# Minibinder variants against a bacterial polymerase nucleotidyl transferase domain-containing protein

The target is a polymerase nucleotidyl transferase domain-containing protein from bacteria.

Target sequence: MDKREAVNEAIDKVRAYKSLVKKYFPVPVEKVYLFGSYAKGSFRKDSDIDVAIVVNHIEGDFFSIDPLLWNLKHQIDDRIEPILIATDSDMVDFLGEVKKFGMEIV

Starting binder: HLSPIAKEVLKILKEFKELFEKIKKETKNPREKEIAEWILRAINLALKKHAKAGNYEKYIKALLSHVKVYVKEYKKWKKENQQ

Modelled complex:
């Protein structure tokens, strides 16, 4: 499988992951980004598929919802490494870096 | 070699790791143990990404800021569960 096909496969997996997360996640998912080595084209076979899940707010059940992201990835691809980003928090600078070299998965 | 900022962030992440490993090991509260495990996962992810970041200082500082949100939420949870 050439690198273009591997990136397309990763995008398809992240799109499926986005759909699954939106179905089960108790807060609205605003955006999803692929970033890291797959977005840069520097991945290896065993590289993580880095995925940012963007929401507006995380409230009092934070530790109940974040683990769900990790449980759901196993239905799609165990290489997926999800990171939760809340735009109403100090995570905004991290989102800026993700957007710089990542791609939005629509 | 790591820049001063990269070294400082690495040190802070390792200190958080030691703290939450101790909490996980010593707590008698099953929920606190679960929370410590999830915070350790976030810390270990940040350490993994730090190792791959070179000296990209803005990204490295952002990794720490992300972990600090987990620590802040733990402190909030701890306060609410002591009342």
């Amino acid at each position: 499988m050439d690198k273009r096909e591997a990136v397309n496969e990763a995008i398809d997996k992240v799109r499926a992951y986005k759909s699954l997360v939106k179905k089960y996640f108790p807060v609205p998912v605003e955006k999803v980004y692929l970033f890291g080595s797959y977005a840069k084209g520097s991945f290896r076979k065993d590289s993580d598929i880095d995925v940012a899940i963007v929401v507006n707010h995380i409230e009092g059940d934070f530790f109940s919802i974040d683990p769900l992201l990790w449980n759901l990835k196993h239905q799609i691809d165990d290489r997926i490494e999800p990171i939760l980003i809340a735009t109403d928090s100090d995570m905004v600078d991290f989102l800026g870096e993700v957007k710089k070299f990542g791609m939005e998965i629509v | 070699h790591l820049s001063p900022i990269a070294k400082e962030v690495l040190k802070i992440l390792k200190e958080f790791k030691e703290l939450f490993e101790k909490i996980k090991k010593e707590t008698k509260n099953p929920r606190e143990k679960e929370i410590a495990e999830w915070i350790l996962r976030a810390i270990n992810l940040a350490l993994k990404k730090h190792a791959k970041a070179g000296n990209y200082e803005k990204y490295i500082k952002a990794l720490l800021s992300h972990v600090k949100v987990y620590v802040k939420e733990y402190k909030k949870w701890k306060k609410e569960n002591q009342q």

All structures and binding outcomes here are computed predictions, not measurements.

## Round 1: Tyr59→Phe

Tyr59→Phe, in the binder's third helix, ranks about level with its parent, the starting design. Tyrosine rests against target Phe94 and Glu97, while phenylalanine keeps only Phe94. Elsewhere, binder Arg31 gains a salt bridge to target Asp61, and a hydrogen bond from binder His66 to the target Leu84 backbone gives way to one from binder Ser65 to the target Asp90 backbone. The hydroxyl seems dispensable, but removing it brings no advantage, so the parent stays.

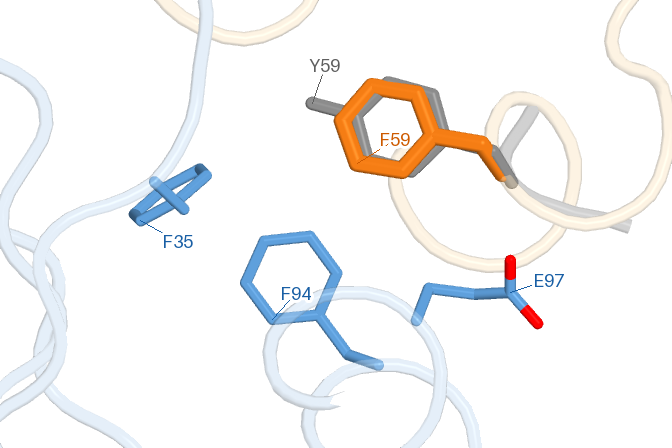
Tyr59→Phe beside target Phe35, Phe94 and Glu97, with the old side chain in gray, the new one in orange and target residues in blue. Throughout, dashed lines are the polar contacts of just the one model drawn; the text follows the consensus of the predictions, so the two can differ.

## Round 2: Ala62→Ile

Predicted binding is essentially unchanged by Ala62→Ile in helix 3. Alanine touches target Phe94; the branched isoleucine also reaches Glu97, and the binder shifts. Binder Arg31, Trp38 and Lys49 gain polar contacts with target Asp61, Asp66 and Asp48, respectively, while binder Arg41, Lys48 and Tyr56 lose theirs with target Asp66, Asp48 and Glu97. These exchanges may cancel out, and the edit is not kept.

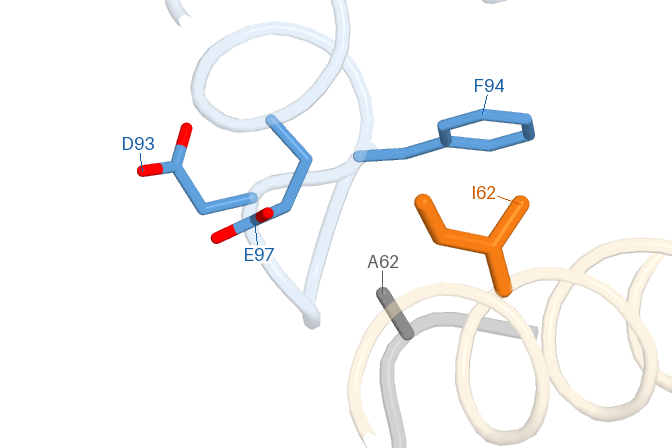
Ala62→Ile with target Asp93, Phe94 and Glu97.

## Round 3: Glu73→Leu

Glu73→Leu, in helix 3, ranks far worse than the parent. The glutamate lies against target Phe62 and Phe63, which might seem natural partners for leucine, yet the variant has no reliable placement on the target. Glutamate may suit this edge because its methylenes can meet the rings while its charged tip stays in water.

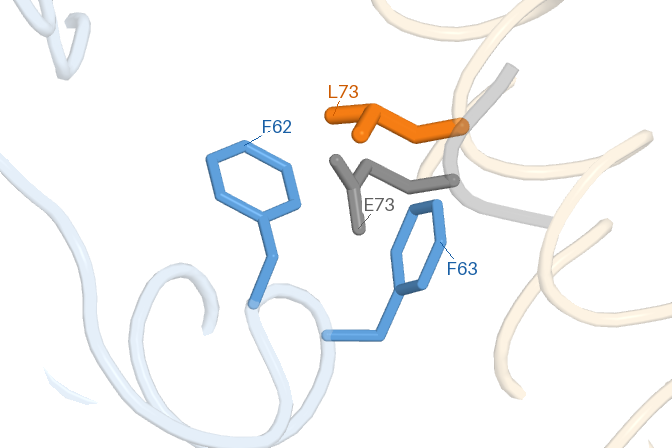
Glu73→Leu beside target Phe62 and Phe63.

## Round 4: Tyr74→Asp

The calculation strongly disfavors Tyr74→Asp, also in helix 3. Tyrosine only grazes target Phe63, and the variant's bound position is uncertain, so the contacts do not explain a loss this large. Aspartate is a poor helix former and may unsettle the binder itself.

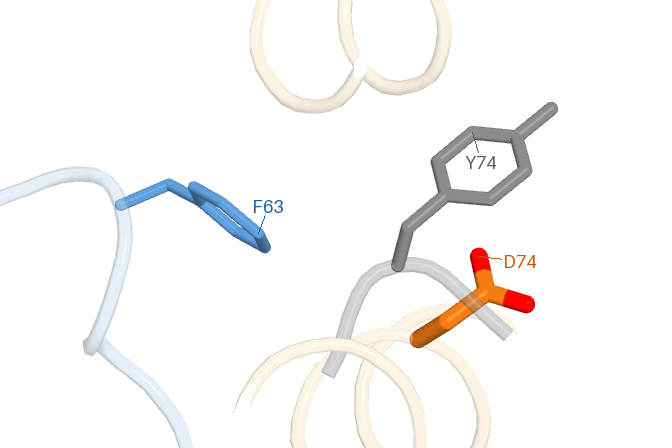
Tyr74→Asp near target Phe63, with the variant superimposed on the parent's pose.

## Round 5: Ile39→Lys

Ile39→Lys, in helix 2, is predicted to weaken binding greatly. In the parent, Ile39 joins binder Ile35 in covering target Phe63. No dependable complex emerges with lysine, plausibly because a charge is costly to bury in this nonpolar patch.

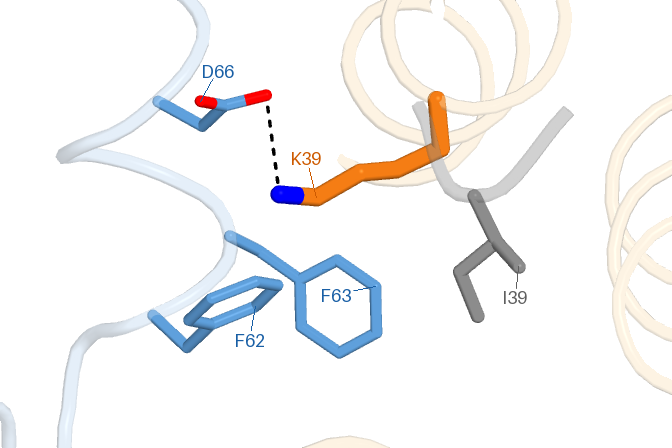
Ile39→Lys with target Phe62, Phe63 and Asp66.

## Round 6: Lys52→Arg

With Lys52→Arg in helix 2, the ranking hardly moves. Lysine just brushes target Asp48, whereas arginine sits near the like charge of target Arg44. Binder Arg41 also loses its salt bridge to target Asp66. Neither change appears to matter much, and the parent is retained.

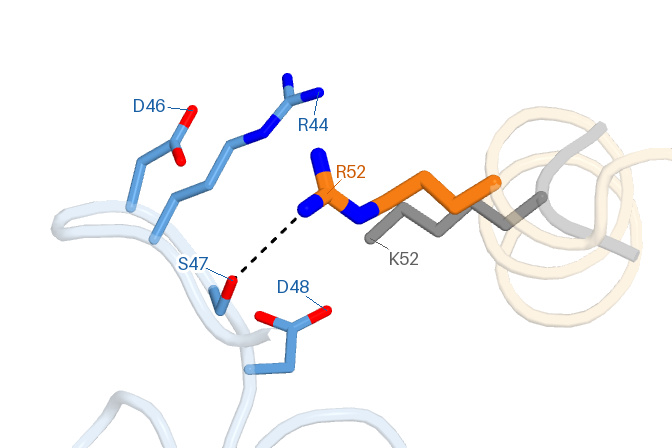
Lys52→Arg among target Arg44, Asp46, Ser47 and Asp48.

## Round 7: Lys76→Leu

Lys76→Leu, in helix 3, ranks worse. The lysine has no persistent partner on the target, and the variant cannot be placed with confidence, so contacts offer no explanation. An exposed position may simply suit a charged side chain better than a greasy one.

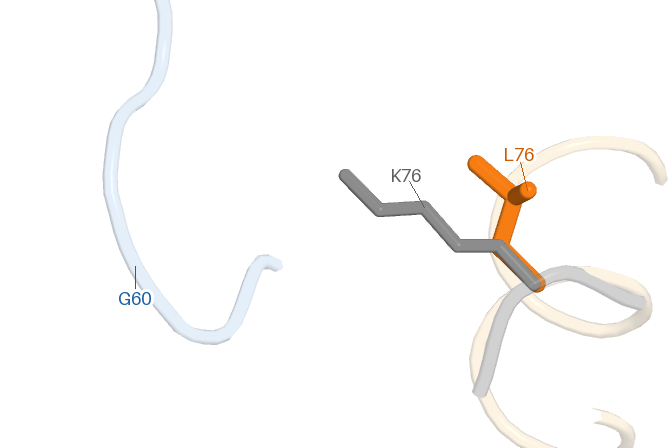
Lys76→Leu shown with target Gly60.

## Round 8: Arg31→Tyr/Leu45→Ala/Tyr59→Gly/His66→Ile

Together, Arg31→Tyr/Leu45→Ala/Tyr59→Gly/His66→Ile are predicted to weaken binding sharply. On the parent's helix 2, Arg31 engages target Phe63 and Ser64, and Leu45 meets target Glu81. On helix 3, Tyr59 covers target Phe94 and Glu97, while His66 nestles among target Ile83, Met91 and Phe94 and hydrogen-bonds to the Leu84 backbone. The variant finds no clear binding mode. Both helices probably lose packing, but no single edit can be blamed.

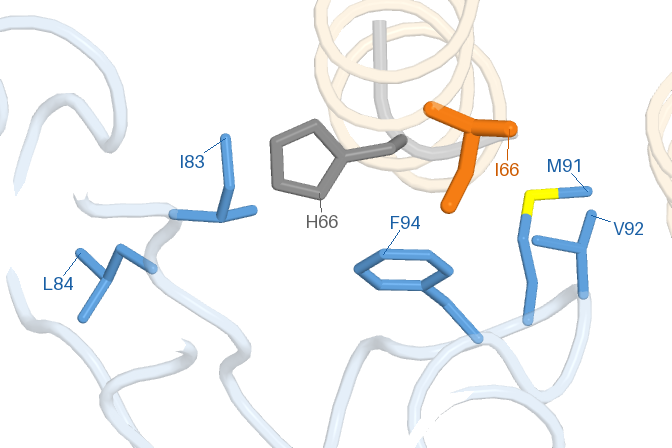
His66→Ile with target Ile83, Leu84, Met91, Val92 and Phe94.

## Round 9: Arg31→Ile

Arg31→Ile, alone in helix 2, is disfavored by the calculation. Arginine lies along target Phe63 and hydrogen-bonds to that residue's backbone and to Ser64. An isoleucine side chain is shorter and cannot form those bonds, which may be why the variant's pose is poorly defined.

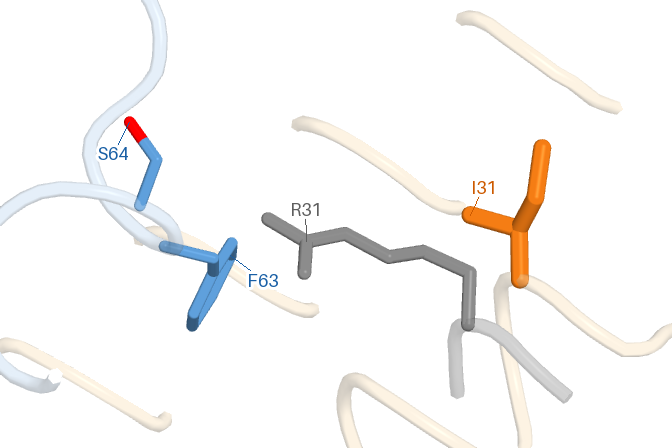
Arg31→Ile beside target Phe63 and Ser64.

## Round 10: Arg31→His

Arg31→His ranks far below the parent. Histidine can form hydrogen bonds, but it probably lacks the reach to replace arginine's with target Phe63 and Ser64, and it is mostly uncharged. No trustworthy pose is available to test that reading.

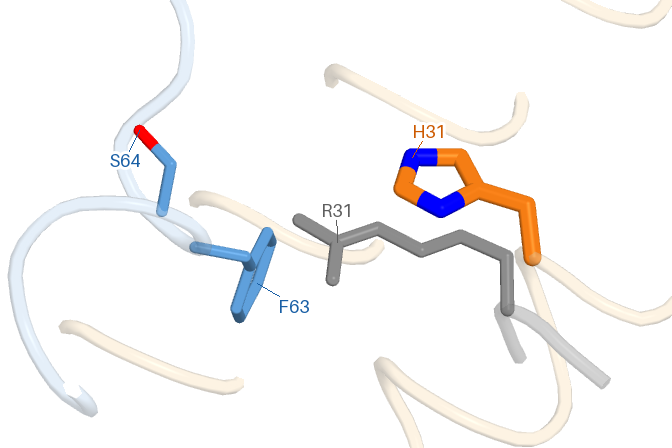
Arg31→His with target Phe63 and Ser64.

## Round 11: Arg31→Leu

Modelled binding weakens with Arg31→Leu. Leucine suits a helix and could in principle cover target Phe63, yet the complex is again unresolved. Taken together, the substitutions here suggest that the site needs both arginine's length and its hydrogen-bonding tip.

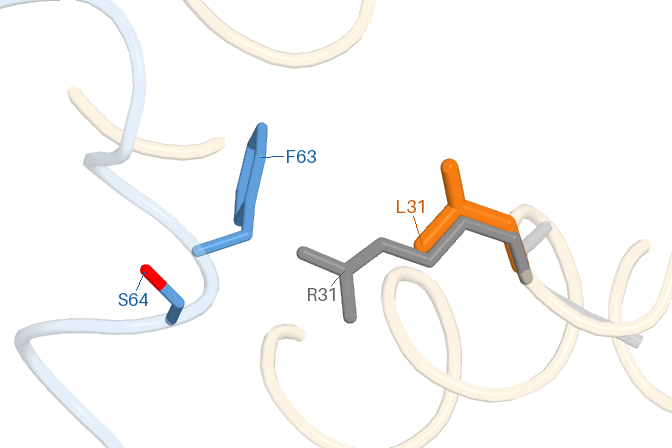
Arg31→Leu near target Phe63 and Ser64.

## Round 12: Arg41→Tyr/Lys48→Val/Lys58→Gly/Tyr74→Val

The set Arg41→Tyr/Lys48→Val/Lys58→Gly/Tyr74→Val is heavily disfavored by the calculation. In the parent, salt bridges join Arg41 of helix 2 to target Asp66, Lys48 to target Asp48 and Glu81, and Lys58 of helix 3 to target Glu97. The variant lacks these charges and has no settled pose. A poorer match to the acidic surface is a reasonable guess, although the edit at Tyr74, already a sensitive position, could contribute.

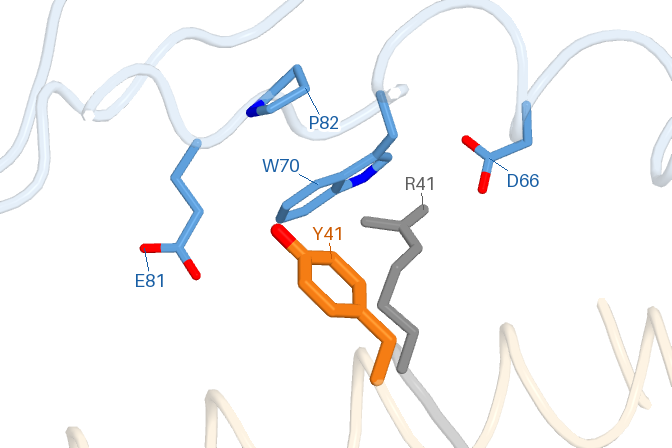
Arg41→Tyr with target Asp66, Trp70, Glu81 and Pro82, the variant overlaid on the parent's pose.

## Round 13: Leu45→Val/Lys49→Thr/Tyr59→Val/His66→Arg

Leu45→Val/Lys49→Thr/Tyr59→Val/His66→Arg ranks worse, leaving the starting design as parent. Lys49, in helix 2, originally pairs with target Asp50 and leans on Ile83, and threonine cannot supply that charge. The valines offer less reach toward target Glu81 and Phe94, while arginine brings a charge to the largely nonpolar site of binder His66. With the variant's placement in doubt and the edits combined, these remain possible causes only.

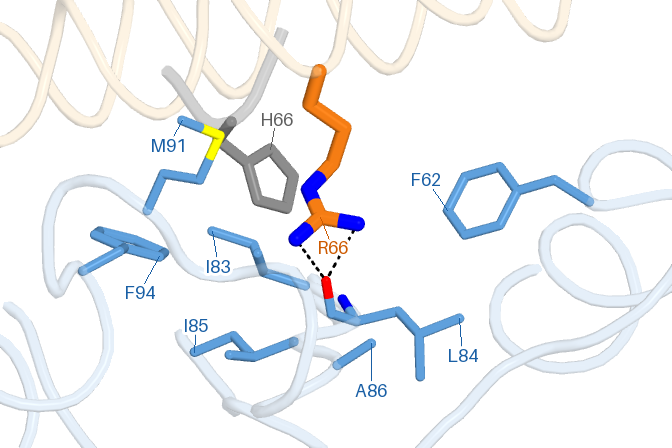
His66→Arg with target Phe62, Ile83, Leu84, Met91 and Phe94 among the surrounding residues.

## Round 14: Leu45→Tyr

Leu45→Tyr, in helix 2, is predicted to strengthen binding, and this variant becomes the parent. Leucine touches target Glu81; tyrosine keeps that contact, extends to Ile83 and hydrogen-bonds to Asp50. A ring with a polar tip seems well matched to these target strands, where nonpolar and acidic side chains sit together. Binder Arg31 also gains a salt bridge to target Asp61, while target Asp66 trades its salt bridge with binder Arg41 for packing against binder Trp38.

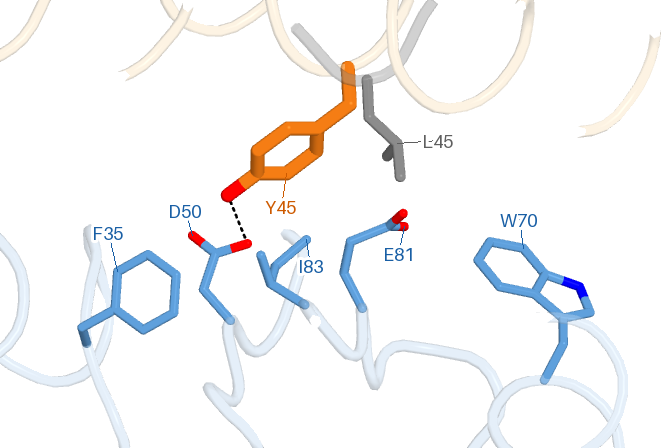
Leu45→Tyr with target Phe35, Asp50, Trp70, Glu81 and Ile83.

## Round 15: Glu73→Ser

Against the new parent, Glu73→Ser in helix 3 ranks far worse. Glutamate spans target Phe62 and Phe63, but serine reaches only Phe63, and binder Val69 loses its hold on Phe62 as well. Uncovering that ring may explain the drop. Since leucine also fares badly here, the position appears to need length and polarity together.

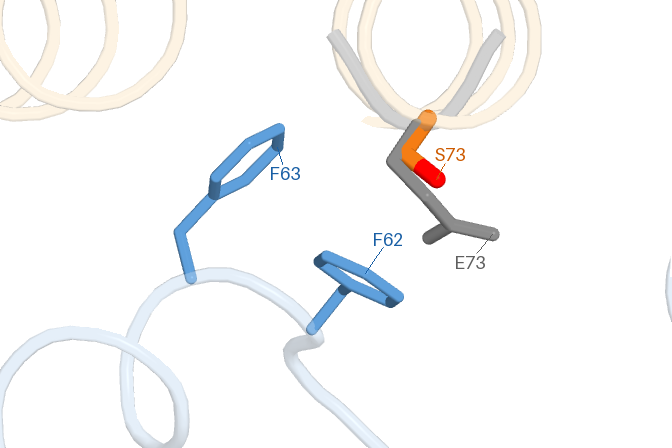
Glu73→Ser beside target Phe62 and Phe63.

## Round 16: Trp38→Ile/Tyr45→Leu/Tyr56→Asp/His66→Tyr

The calculation favors Trp38→Ile/Tyr45→Leu/Tyr56→Asp/His66→Tyr, and the whole set carries forward, including the return to Leu45. In helix 2, Ile38 keeps tryptophan's contacts with target Asp66 and Pro67 but exchanges Trp70 for Phe63. Binder Leu45 still meets target Glu81 and Ile83, without the hydrogen bond to Asp50. Nearby, binder Lys48 gains a salt bridge to target Glu81, and binder Lys49 settles against target Phe35.

In the binder's loop, Tyr56 has no stable contact in the parent, and its replacement puts a negative charge near target Glu97. In helix 3, Tyr66 occupies histidine's place among target Ile83, Met91 and Phe94. Better nonpolar packing at binder positions 38 and 66 may outweigh the lost bond and the like charges, but no edit's share can be separated.

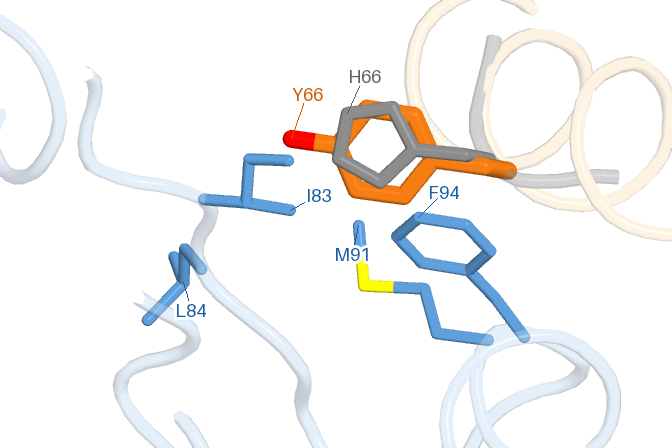
His66→Tyr with target Ile83, Leu84, Met91 and Phe94.

## Round 17: Ile38→Tyr/Ala62→Gln/Val69→Glu/Tyr70→Ile

Predicted binding falls steeply with Ile38→Tyr/Ala62→Gln/Val69→Glu/Tyr70→Ile, and the parent stands. In the parent's helix 3, Val69 meets target Phe62, Asp90 and Met91, while Tyr70 lies against target Phe62 and Met91 and hydrogen-bonds to Asp66. Glutamate would bring a like charge toward Asp90, and isoleucine cannot keep the hydrogen bond. The other edits add bulk near target Phe63 and Phe94. Any of these could matter, and the variant gives no reliable pose to distinguish them.

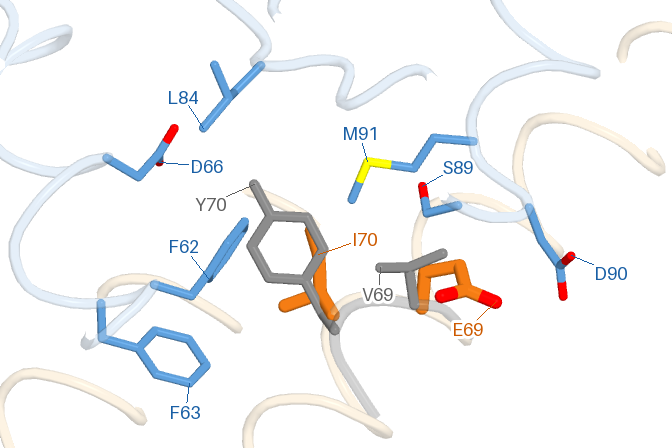
Tyr70→Ile and Val69→Glu with target Phe62, Phe63, Asp66, Leu84, Ser89, Asp90 and Met91.

## Round 18: Ala62→Gly

Ala62→Gly, in helix 3, ranks better than the parent and is kept. Alanine presses on target Asp93 and Phe94, whereas glycine only skims Val92 and Phe94. Binder Ser65 now meets target Val92, and binder Arg31 gains packing on target Phe63 and a hydrogen bond to Ser64. In exchange, binder Ile38 leaves target Asp66, and binder Tyr66 and Val69 leave target Met91. Removing the methyl may let the helices seat differently, despite glycine's usual cost in a helix. Simple crowding is a doubtful explanation, because the starting design tolerates isoleucine here.

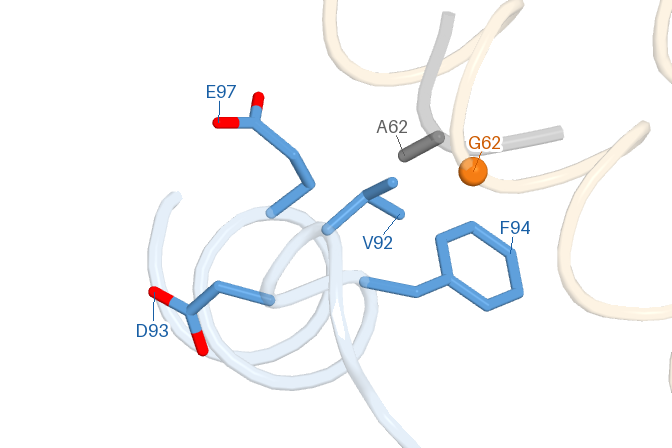
Ala62→Gly with target Val92, Asp93, Phe94 and Glu97.

## The resulting design: Trp38→Ile/Tyr56→Asp/Ala62→Gly/His66→Tyr

The round 18 variant is the best of the series. It ranks far above the starting design, and its interface is predicted with confidence.

Final binder: HLSPIAKEVLKILKEFKELFEKIKKETKNPREKEIAEIILRAINLALKKHAKAGNDEKYIKGLLSYVKVYVKEYKKWKKENQQ

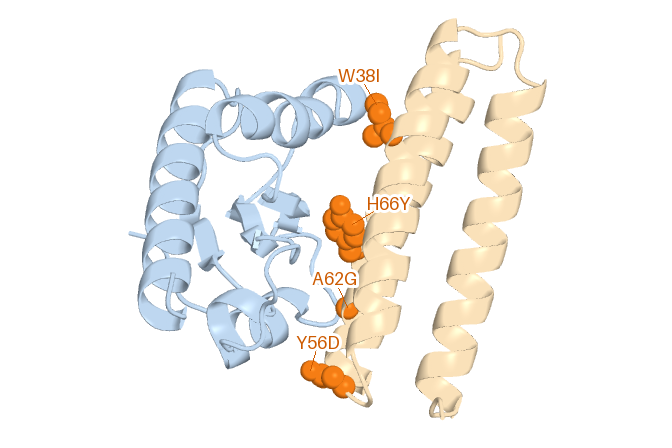
The whole complex, with the target in pale blue, the binder in pale orange and side chains that differ from the start as orange spheres.

## What this target wants from a binder

The predictions favor a pair of helices that cover the target's aromatic side chains and meet its acidic ones with positive charge. The clearest evidence concerns target Phe62 and Phe63. Binder position 31 prefers arginine, which lies on Phe63 and reaches target Asp61 and Ser64. Position 39 prefers isoleucine to lysine, and position 73 prefers glutamate to leucine or serine. Binder Ile35, Ile38, Val69 and Tyr70 complete this patch, with Tyr70 also bonding to target Asp66, although none of them is tested alone.

Around target Ile83 and Phe94, the top-ranked design has aromatic rings at binder positions 59 and 66, leucine at 63 and glycine at 62. Binder position 45 accepts leucine, though tyrosine ranks better in the only direct comparison. Binder Lys48 and Lys49 answer the target's Asp48, Asp50 and Glu81, but the case for these charges rests on contacts and combined edits.

The calculations disfavor replacing binder Arg31 or Glu73 with the side chains tried, placing a charge in the nonpolar cover of target Phe63, and stripping several salt bridges or packing groups at once. They also disfavor Tyr74→Asp and Lys76→Leu, so a binder position with little target contact is not necessarily free to change.